Student: The target is a DUF7668 domain-containing protein from Gammaproteobacteria: METNSVIKNREAELPIPSKWRSTIAKIVDALVAKDYVLRSVVPNSELRSPDVASQMRSYIEDYGEKLISLSEKCWDSSVYIWQGKDWLALVDLSTDKEEVSDLVMQLSISELEADFKFTVEMVYVP

The starting minibinder is: RRYSEGERLLYAALGKALFGIEEAARRGDEAAIAEVLSQFSPEELEQLREFYEEQQEFYRRRR

The two are predicted to dock like this:
Amino acid sequence: METNSVIKNREAELPIPSKWRSTIAKIVDALVAKDYVLRSVVPNSELRSPDVASQMRSYIEDYGEKLISLSEKCWDSSVYIWQGKDWLALVDLSTDKEEVSDLVMQLSISELEADFKFTVEMVYVP
Amino acid sequence: RRYSEGERLLYAALGKALFGIEEAARRGDEAAIAEVLSQFSPEELEQLREFYEEQQEFYRRRR
């Protein structure tokens, strides 16, 4: 039986919950379109600060490969974990040359009354 | 890939600190920089420096 619950366990890195995947994919697709400020309306999402847009542009474009929509393997390798107040999600990104690249998008996710808020923090190579 | 259990969290924490310092530096907020740095032991500051140097080397090679 598949569970849709989002787990609050500080000691478990878990696969990204199915209920977050649509929003995360839309954020990634905005980055694929080079919309680093997220001008496209992705529900319940935002950048942590204006500087995040330039940080992501630099790390993505200097990587030298074309970012593409998330592959299924990226969902298999990506994780989330409870941080005590919100969740941290680490999403591996796909490029035209690498199904799972070295680029990681980091998100903070917090609870809203009936949904979740997704805050994009950075893209980097660990 | 060199991800072991716990390494992702370490890199996320180091990245958050590094990029937070860079944001504070761009706006000239020395107090914010000092506050972030004061939260780390000397060992943790060395890890942060190594992480920064690895980022710079990785991107230098890809230019």
């Amino acid at each position: 039986m598949e569970t849709n619950s989002v787990i609050k366990n500080r000691e478990a890195e878990l696969p990204i919950p199915s209920k977050w995947r649509s929003t995360i994919a839309k954020i990634v697709d905005a980055l694929v379109a080079k919309d680093y400020v997220l001008r496209s309306v992705v529900p319940n999402s935002e950048l942590r600060s204006p500087d995040v847009a330039s940080q992501m542009r630099s790390y993505i474009e200097d990587y030298g490969e074309k970012l593409i929509s998330l592959s299924e393997k990226c969902w298999d390798s990506s994780v989330y974990i409870w941080q005590g107040k919100d969740w941290l999600a680490l999403v591996d990104l796909s490029t035209d040359k690498e199904e799972v690249s070295d680029l990681v998008m980091q998100l903070s996710i917090s609870e809203l009354e009936a949904d979740f808020k997704f805050t994009v923090e950075m893209v980097y190579v660990p | 890939r060199r991800y072991s259990e716990g390494e992702r969290l370490l890199y996320a924490a180091l990245g958050k600190a590094l990029f937070g310092i860079e944001e504070a530096a761009r706006r000239g907020d020395e107090a914010a920089i000092a506050e972030v740095l004061s939260q780390f032991s000397p060992e943790e500051l060395e890890q942060l420096r190594e992480f920064y140097e690895e980022q710079q080397e990785f991107y230098r090679r890809r230019r």

All structures and binding effects here are computed rather than measured.

The first trial is Tyr59Phe, in binder helix 3. The tyrosine hydrogen-bonds to the backbone of the target's own Tyr59 and packs against that residue, Asp62, Tyr63 and Val125. What is the predicted effect on binding?

Tutor: Improvement. Phenylalanine lies against target Ser58, Tyr59 and Asp62, so the ring seems to matter more than the hydroxyl. This becomes the parent sequence.

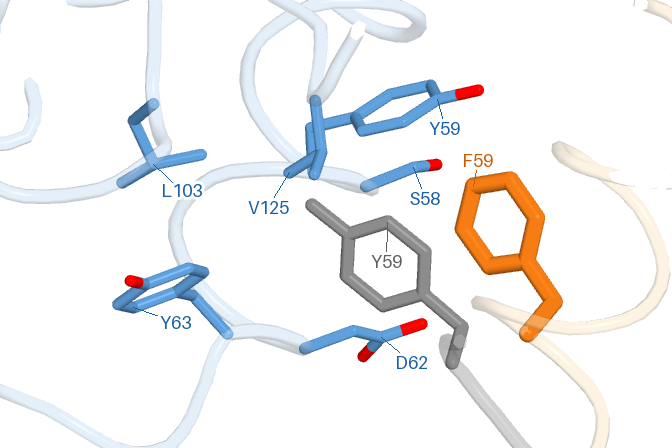
Tyr59Phe near target Ser58, Tyr59, Asp62 and Tyr63, with the old side chain gray, the new one orange and target residues blue. These views use one predicted model apiece and draw its polar contacts as dashes; the text counts only contacts that most of the models share.

Student: Next, Arg8Ser and Phe59Met come together. Arg8, in helix 1, forms a salt bridge with target Glu13 and rests on Val79 and Leu90; Phe59 sits as just described. Is the target predicted to be bound less tightly?

Tutor: Yes, far less tightly, and no reliable bound arrangement emerges. Losing the charge, the ring or both could be responsible.

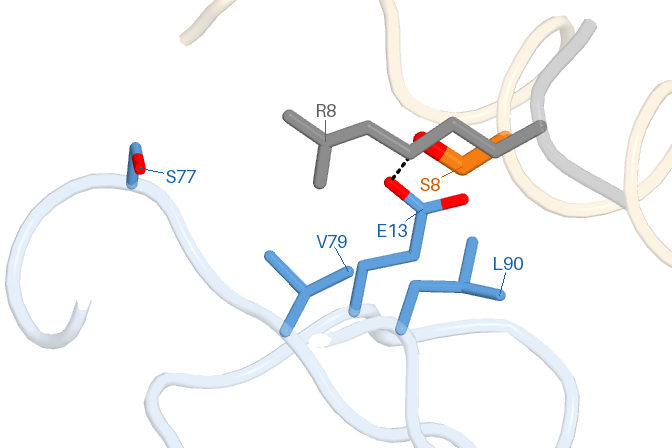
Arg8Ser beside target Glu13, Ser77, Val79 and Leu90.

Student: Leu9, in helix 1, only grazes target Glu13, Gln83 and Leu88. Is Leu9Phe expected to outperform the parent sequence?

Tutor: No, it underperforms. The ring reaches target Ile81, but binder Phe58 and Phe59 each lose a contact, so the extra bulk may shift how the binder sits.

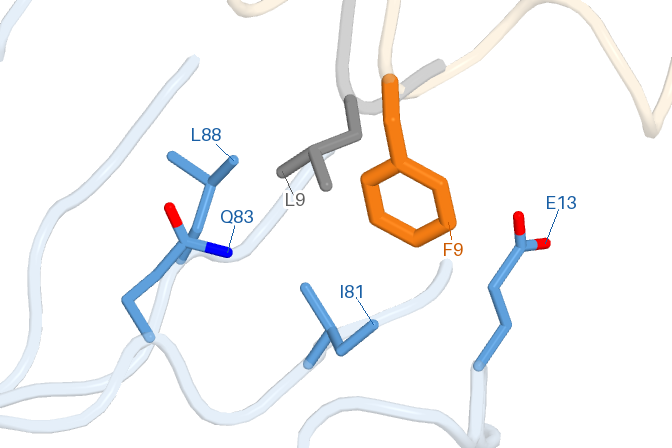
Leu9Phe among target Glu13, Ile81, Gln83 and Leu88.

Student: Glu23, in helix 1, pairs with target Arg48 and hydrogen-bonds to Ser49, while lying against negatively charged Asp51. What affinity change is expected for Glu23Val?

Tutor: A large increase. Valine packs on Asp51, and binder Phe19 moves onto target Asp51 and Val52. Relieving the repulsion between like charges probably outweighs the lost polar bonds. Val23 joins the parent sequence.

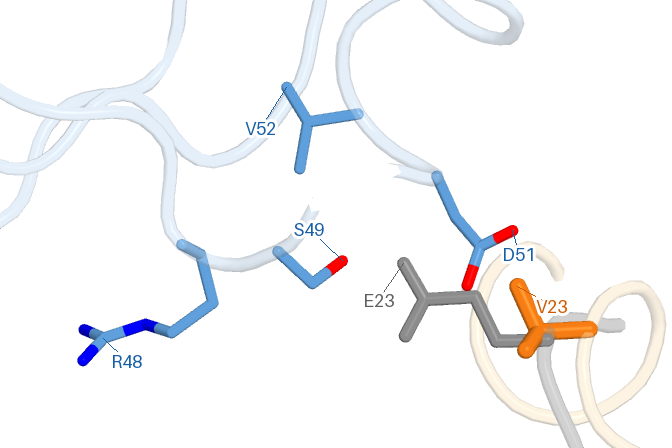
Glu23Val near target Arg48, Ser49, Asp51 and Val52.

Student: Gly15, in helix 1, hardly reaches target Met122. Would the prediction tag Gly15Ala as better, worse or a tie?

Tutor: Better, and it is carried forward. The added methyl meets target Met122 and Tyr124, probably filling a small gap. Alanine also favors a helix more than glycine does.

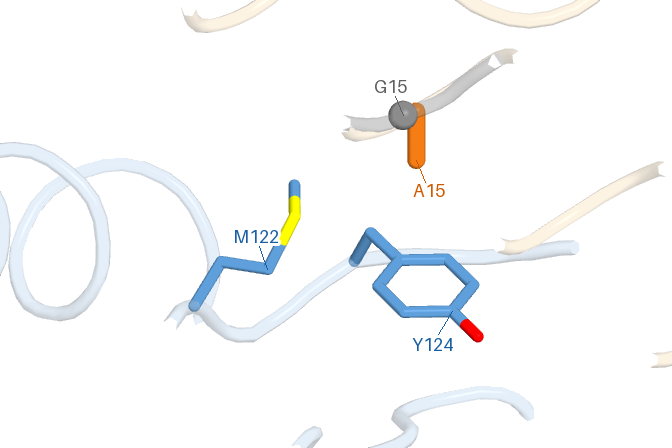
Gly15Ala beside target Met122 and Tyr124.

Student: Binder Phe59 now rests on target Tyr59, Asp62 and Val125. What verdict describes predicted binding with Phe59Gln?

Tutor: Decline. Glutamine only brushes target Ser58, Tyr59 and Asp62, and binder Arg8 loses its hold on target Glu13 and Val79. A flexible polar side chain seems a poor replacement for the ring's broad face.

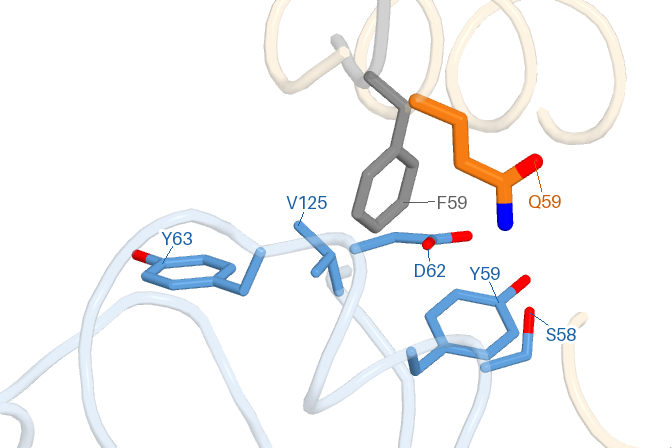
Phe59Gln near target Ser58, Tyr59, Asp62, Tyr63 and Val125.

Student: Arg62, in helix 3, packs on target Tyr63, hydrogen-bonds to its backbone and forms a salt bridge with Glu65. Does Arg62Tyr loosen predicted binding?

Tutor: Yes, it does. Tyrosine keeps the packing on Tyr63 but neither polar bond, which likely explains the drop.

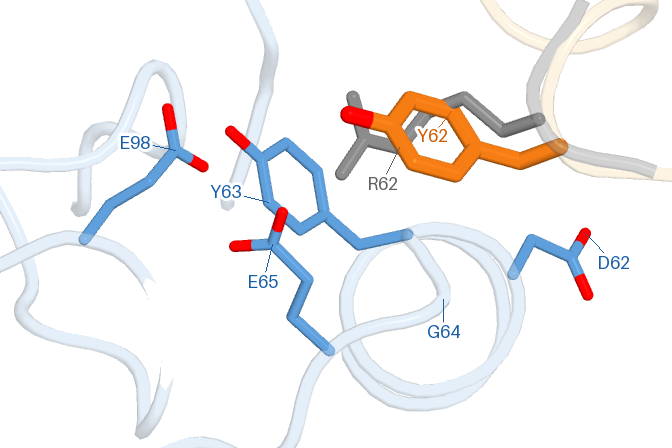
Arg62Tyr beside target Tyr63, Gly64 and Glu65.

Student: Phe19, in helix 1, covers target Asp51, Val52, Gln55 and Met122. Does Phe19Leu beat the parent sequence in the model?

Tutor: No, it falls far behind. Leucine retains only Gln55 and Met122, and the salt bridges from binder Arg8 to target Glu13 and binder Arg27 to target Asp51 disappear. It seems too small to span this patch.

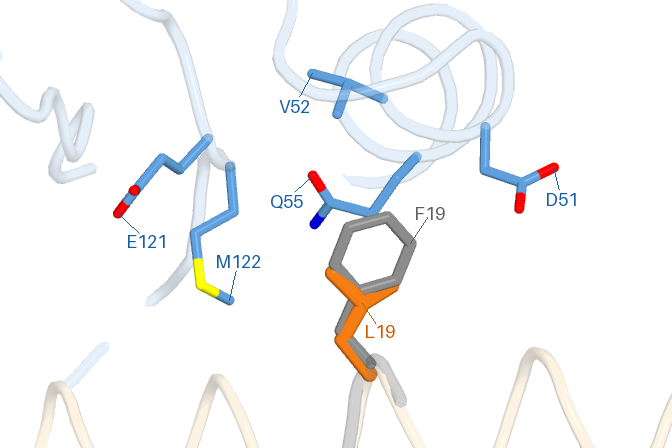
Phe19Leu among target Asp51, Val52, Gln55 and Met122.

Student: Glu22, in helix 1, has no lasting contact with the target. How is affinity expected to change with Glu22Thr?

Tutor: Not to speak of. Threonine makes no steady contact either, so the position appears to lie outside the interface. Glu22 stays.

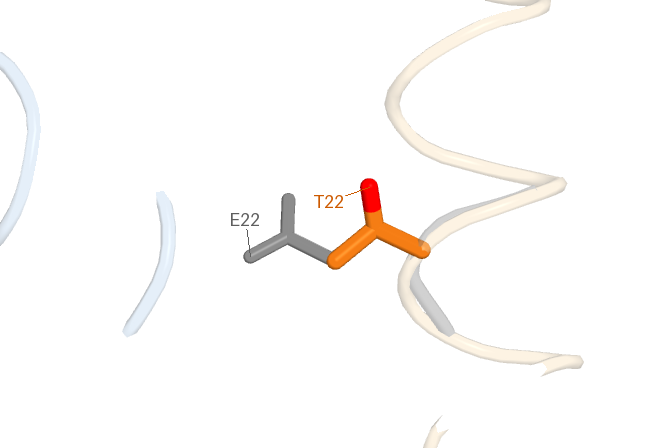
Glu22Thr, with no target residue near enough to draw.

Student: The next trial combines Arg8His and Phe58Lys. Arg8 contacts target Glu13, Val79, Leu90 and the Ser77 backbone, while Phe58, in helix 3, lies on target Tyr63 and Val125. Is the prediction better, worse or a tie?

Tutor: Much worse. Histidine keeps the packing, but offers Glu13 a hydrogen bond instead of a salt bridge and loses Ser77. Lysine trades the ring's packing for a hydrogen bond to the target's Pro126 backbone. Either substitution could be costly; this trial cannot separate them.

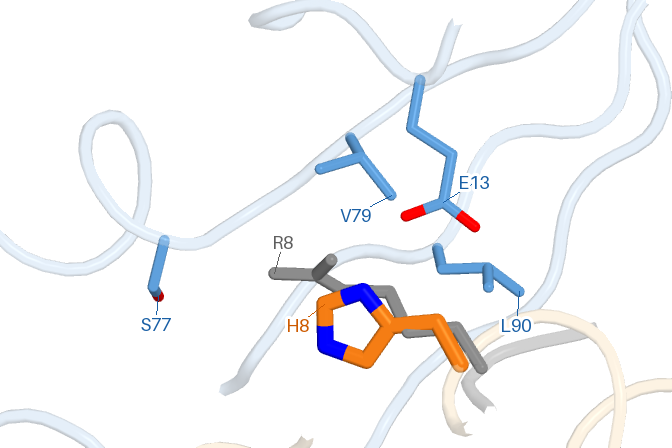
Arg8His beside target Glu13, Ser77, Val79 and Leu90.

Student: Arg62Trp replaces the arginine that holds target Tyr63 and Glu65. What is the predicted consequence?

Tutor: Decline. Tryptophan keeps the backbone hydrogen bond and packs on target Tyr63 and Gly64. Like tyrosine, it cannot form the Glu65 salt bridge, suggesting that the charge matters.

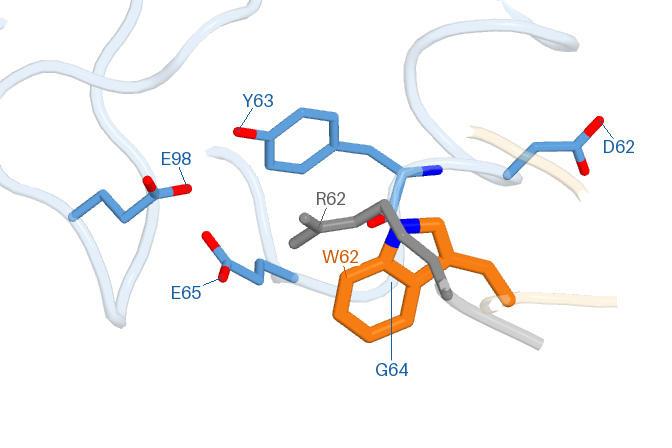
Arg62Trp beside target Tyr63, Gly64 and Glu65.

Student: Binder Gln55, in helix 3, hydrogen-bonds to the backbone of target Val125. Is binding expected to be weaker after Gln55Leu?

Tutor: No, about equally tight. Leucine settles against target Tyr59 and Val125, perhaps making up for the lost bond with nonpolar contact. The parent sequence keeps glutamine.

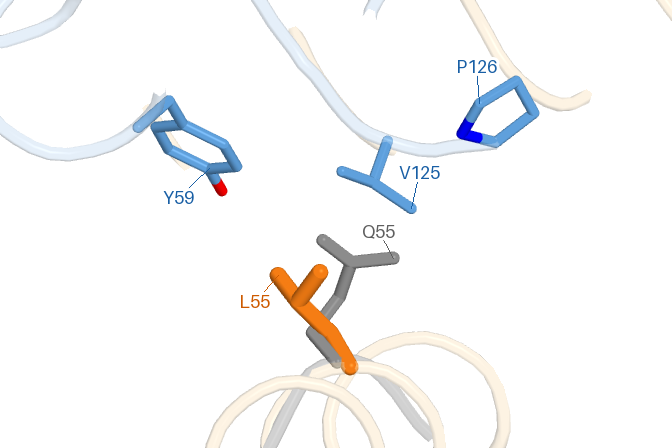
Gln55Leu near target Tyr59, Val125 and Pro126.

Student: Arg8Pro alone replaces the side chain touching target Glu13, Ser77, Val79 and Leu90. Is it predicted to outperform the parent sequence?

Tutor: No, it does worse. Proline only skims Glu13 and Leu90. Arginine's reach and charge are probably both missed, and proline may also disturb the helix.

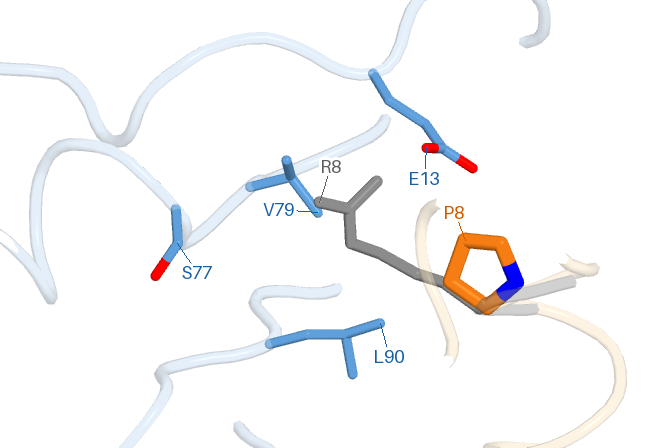
Arg8Pro near target Glu13, Ser77, Val79 and Leu90.

Student: Now Ala12Ser comes with Phe51Tyr. Ala12, in helix 1, lightly touches target Leu90, Gln106 and Tyr124; Phe51, in helix 3, rests on target Pro126. What is the expected affinity change?

Tutor: An increase. Serine hydrogen-bonds to Gln106, while tyrosine keeps Pro126 and bonds to the target's Val125 backbone. Each new hydroxyl seems to find a partner, though their separate contributions are unknown. Both enter the parent sequence.

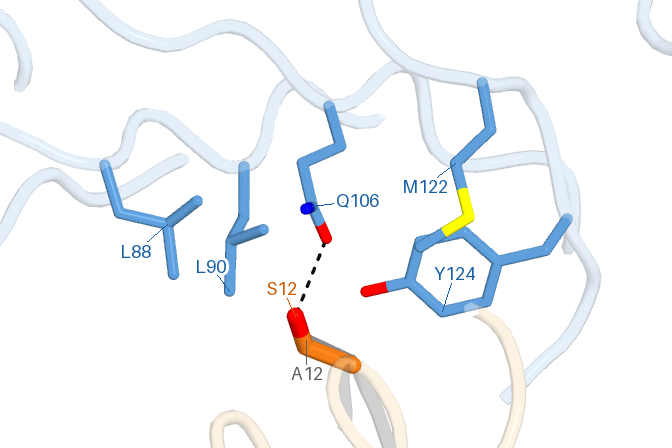
Ala12Ser among target Leu90, Gln106, Met122 and Tyr124.

Student: Arg1, in the binder's opening loop, just brushes target Pro126. Is Arg1Glu modelled as better, worse or a tie?

Tutor: A tie, so Arg1 stays. Glutamate has no persistent contact, and this end is probably too peripheral for the charge reversal to matter.

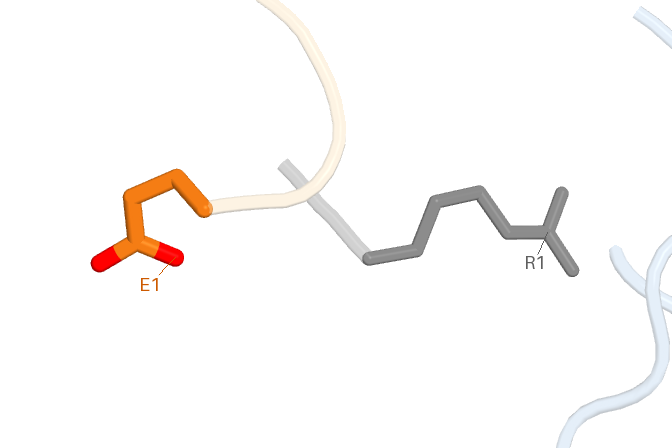
Arg1Glu, with the old binder overlaid on the new pose and no target residue close enough to draw.

Student: Ser12Gly is paired with Arg62Phe. Ser12 bonds to target Gln106, and Arg62 engages target Tyr63 and Glu65. Which verdict fits the predicted binding?

Tutor: Decline. Glycine scarcely touches the target, and phenylalanine packs on Tyr63 and Gly64 without polar bonds. Binder Arg8 also lets go of target Glu13 and Val79. The result fits the other aromatic substitutions at position 62, but glycine may contribute.

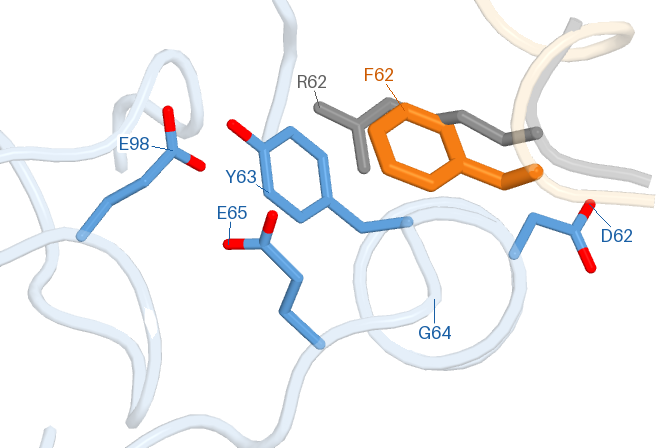
Arg62Phe beside target Tyr63, Gly64 and Glu65.

Student: Tyr11, in helix 1, leans on target Pro126. Would Tyr11Ile be predicted to bind less tightly?

Tutor: No, about as tightly. Isoleucine touches target Tyr124 as well as Pro126, so nonpolar contact seems sufficient without a ring. Tyr11 is retained.

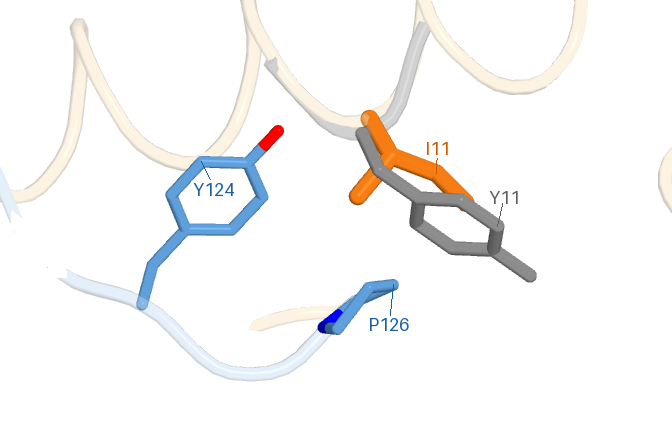
Tyr11Ile beside target Tyr124 and Pro126.

Student: Which design comes out best overall?

Tutor: The one carrying Ala12Ser, Gly15Ala, Glu23Val, Phe51Tyr and Tyr59Phe. It is predicted to bind far better than the start, with a confidently modelled interface: RRYSEGERLLYSALAKALFGIEVAARRGDEAAIAEVLSQFSPEELEQLREYYEEQQEFFRRRR

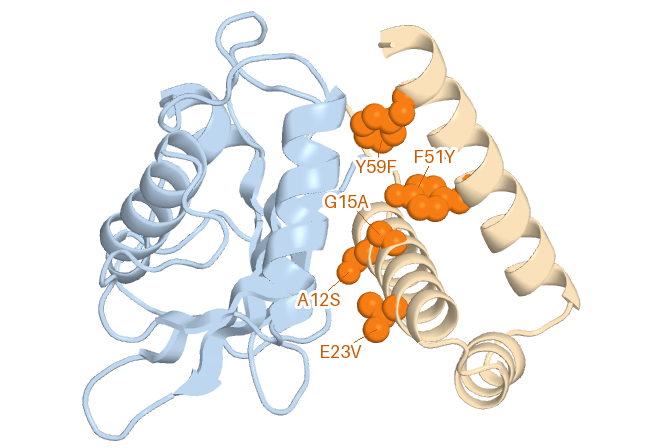
The final complex, with the target pale blue, the binder pale orange and side chains that differ from the start as orange spheres.

Student: What does this target want from a binder?

Tutor: The predictions favor aromatic packing supported by well-placed positive charges, on binder helices 1 and 3. Phe19 spans target Asp51, Val52, Gln55 and Met122, while Phe59 covers target Tyr59, Asp62, Tyr63 and Val125. Phe58 packs alongside, though it is never changed alone. Arginines at binder positions 8 and 62 pair with target Glu13 and Glu65.

They also favor uncharged valine at binder position 23, against target Asp51, and alanine at 15, against target Met122 and Tyr124. Ser12 and Tyr51 are favored as a pair, bonding to target Gln106 and the Val125 backbone. Binder positions 1, 11, 22 and 55 tolerate the substitutions tried.

The predictions argue against a negative charge facing target Asp51, shrinking Phe19, a polar glutamine in place of Phe59, a bulky ring at binder position 9, and giving up Arg8 or Arg62.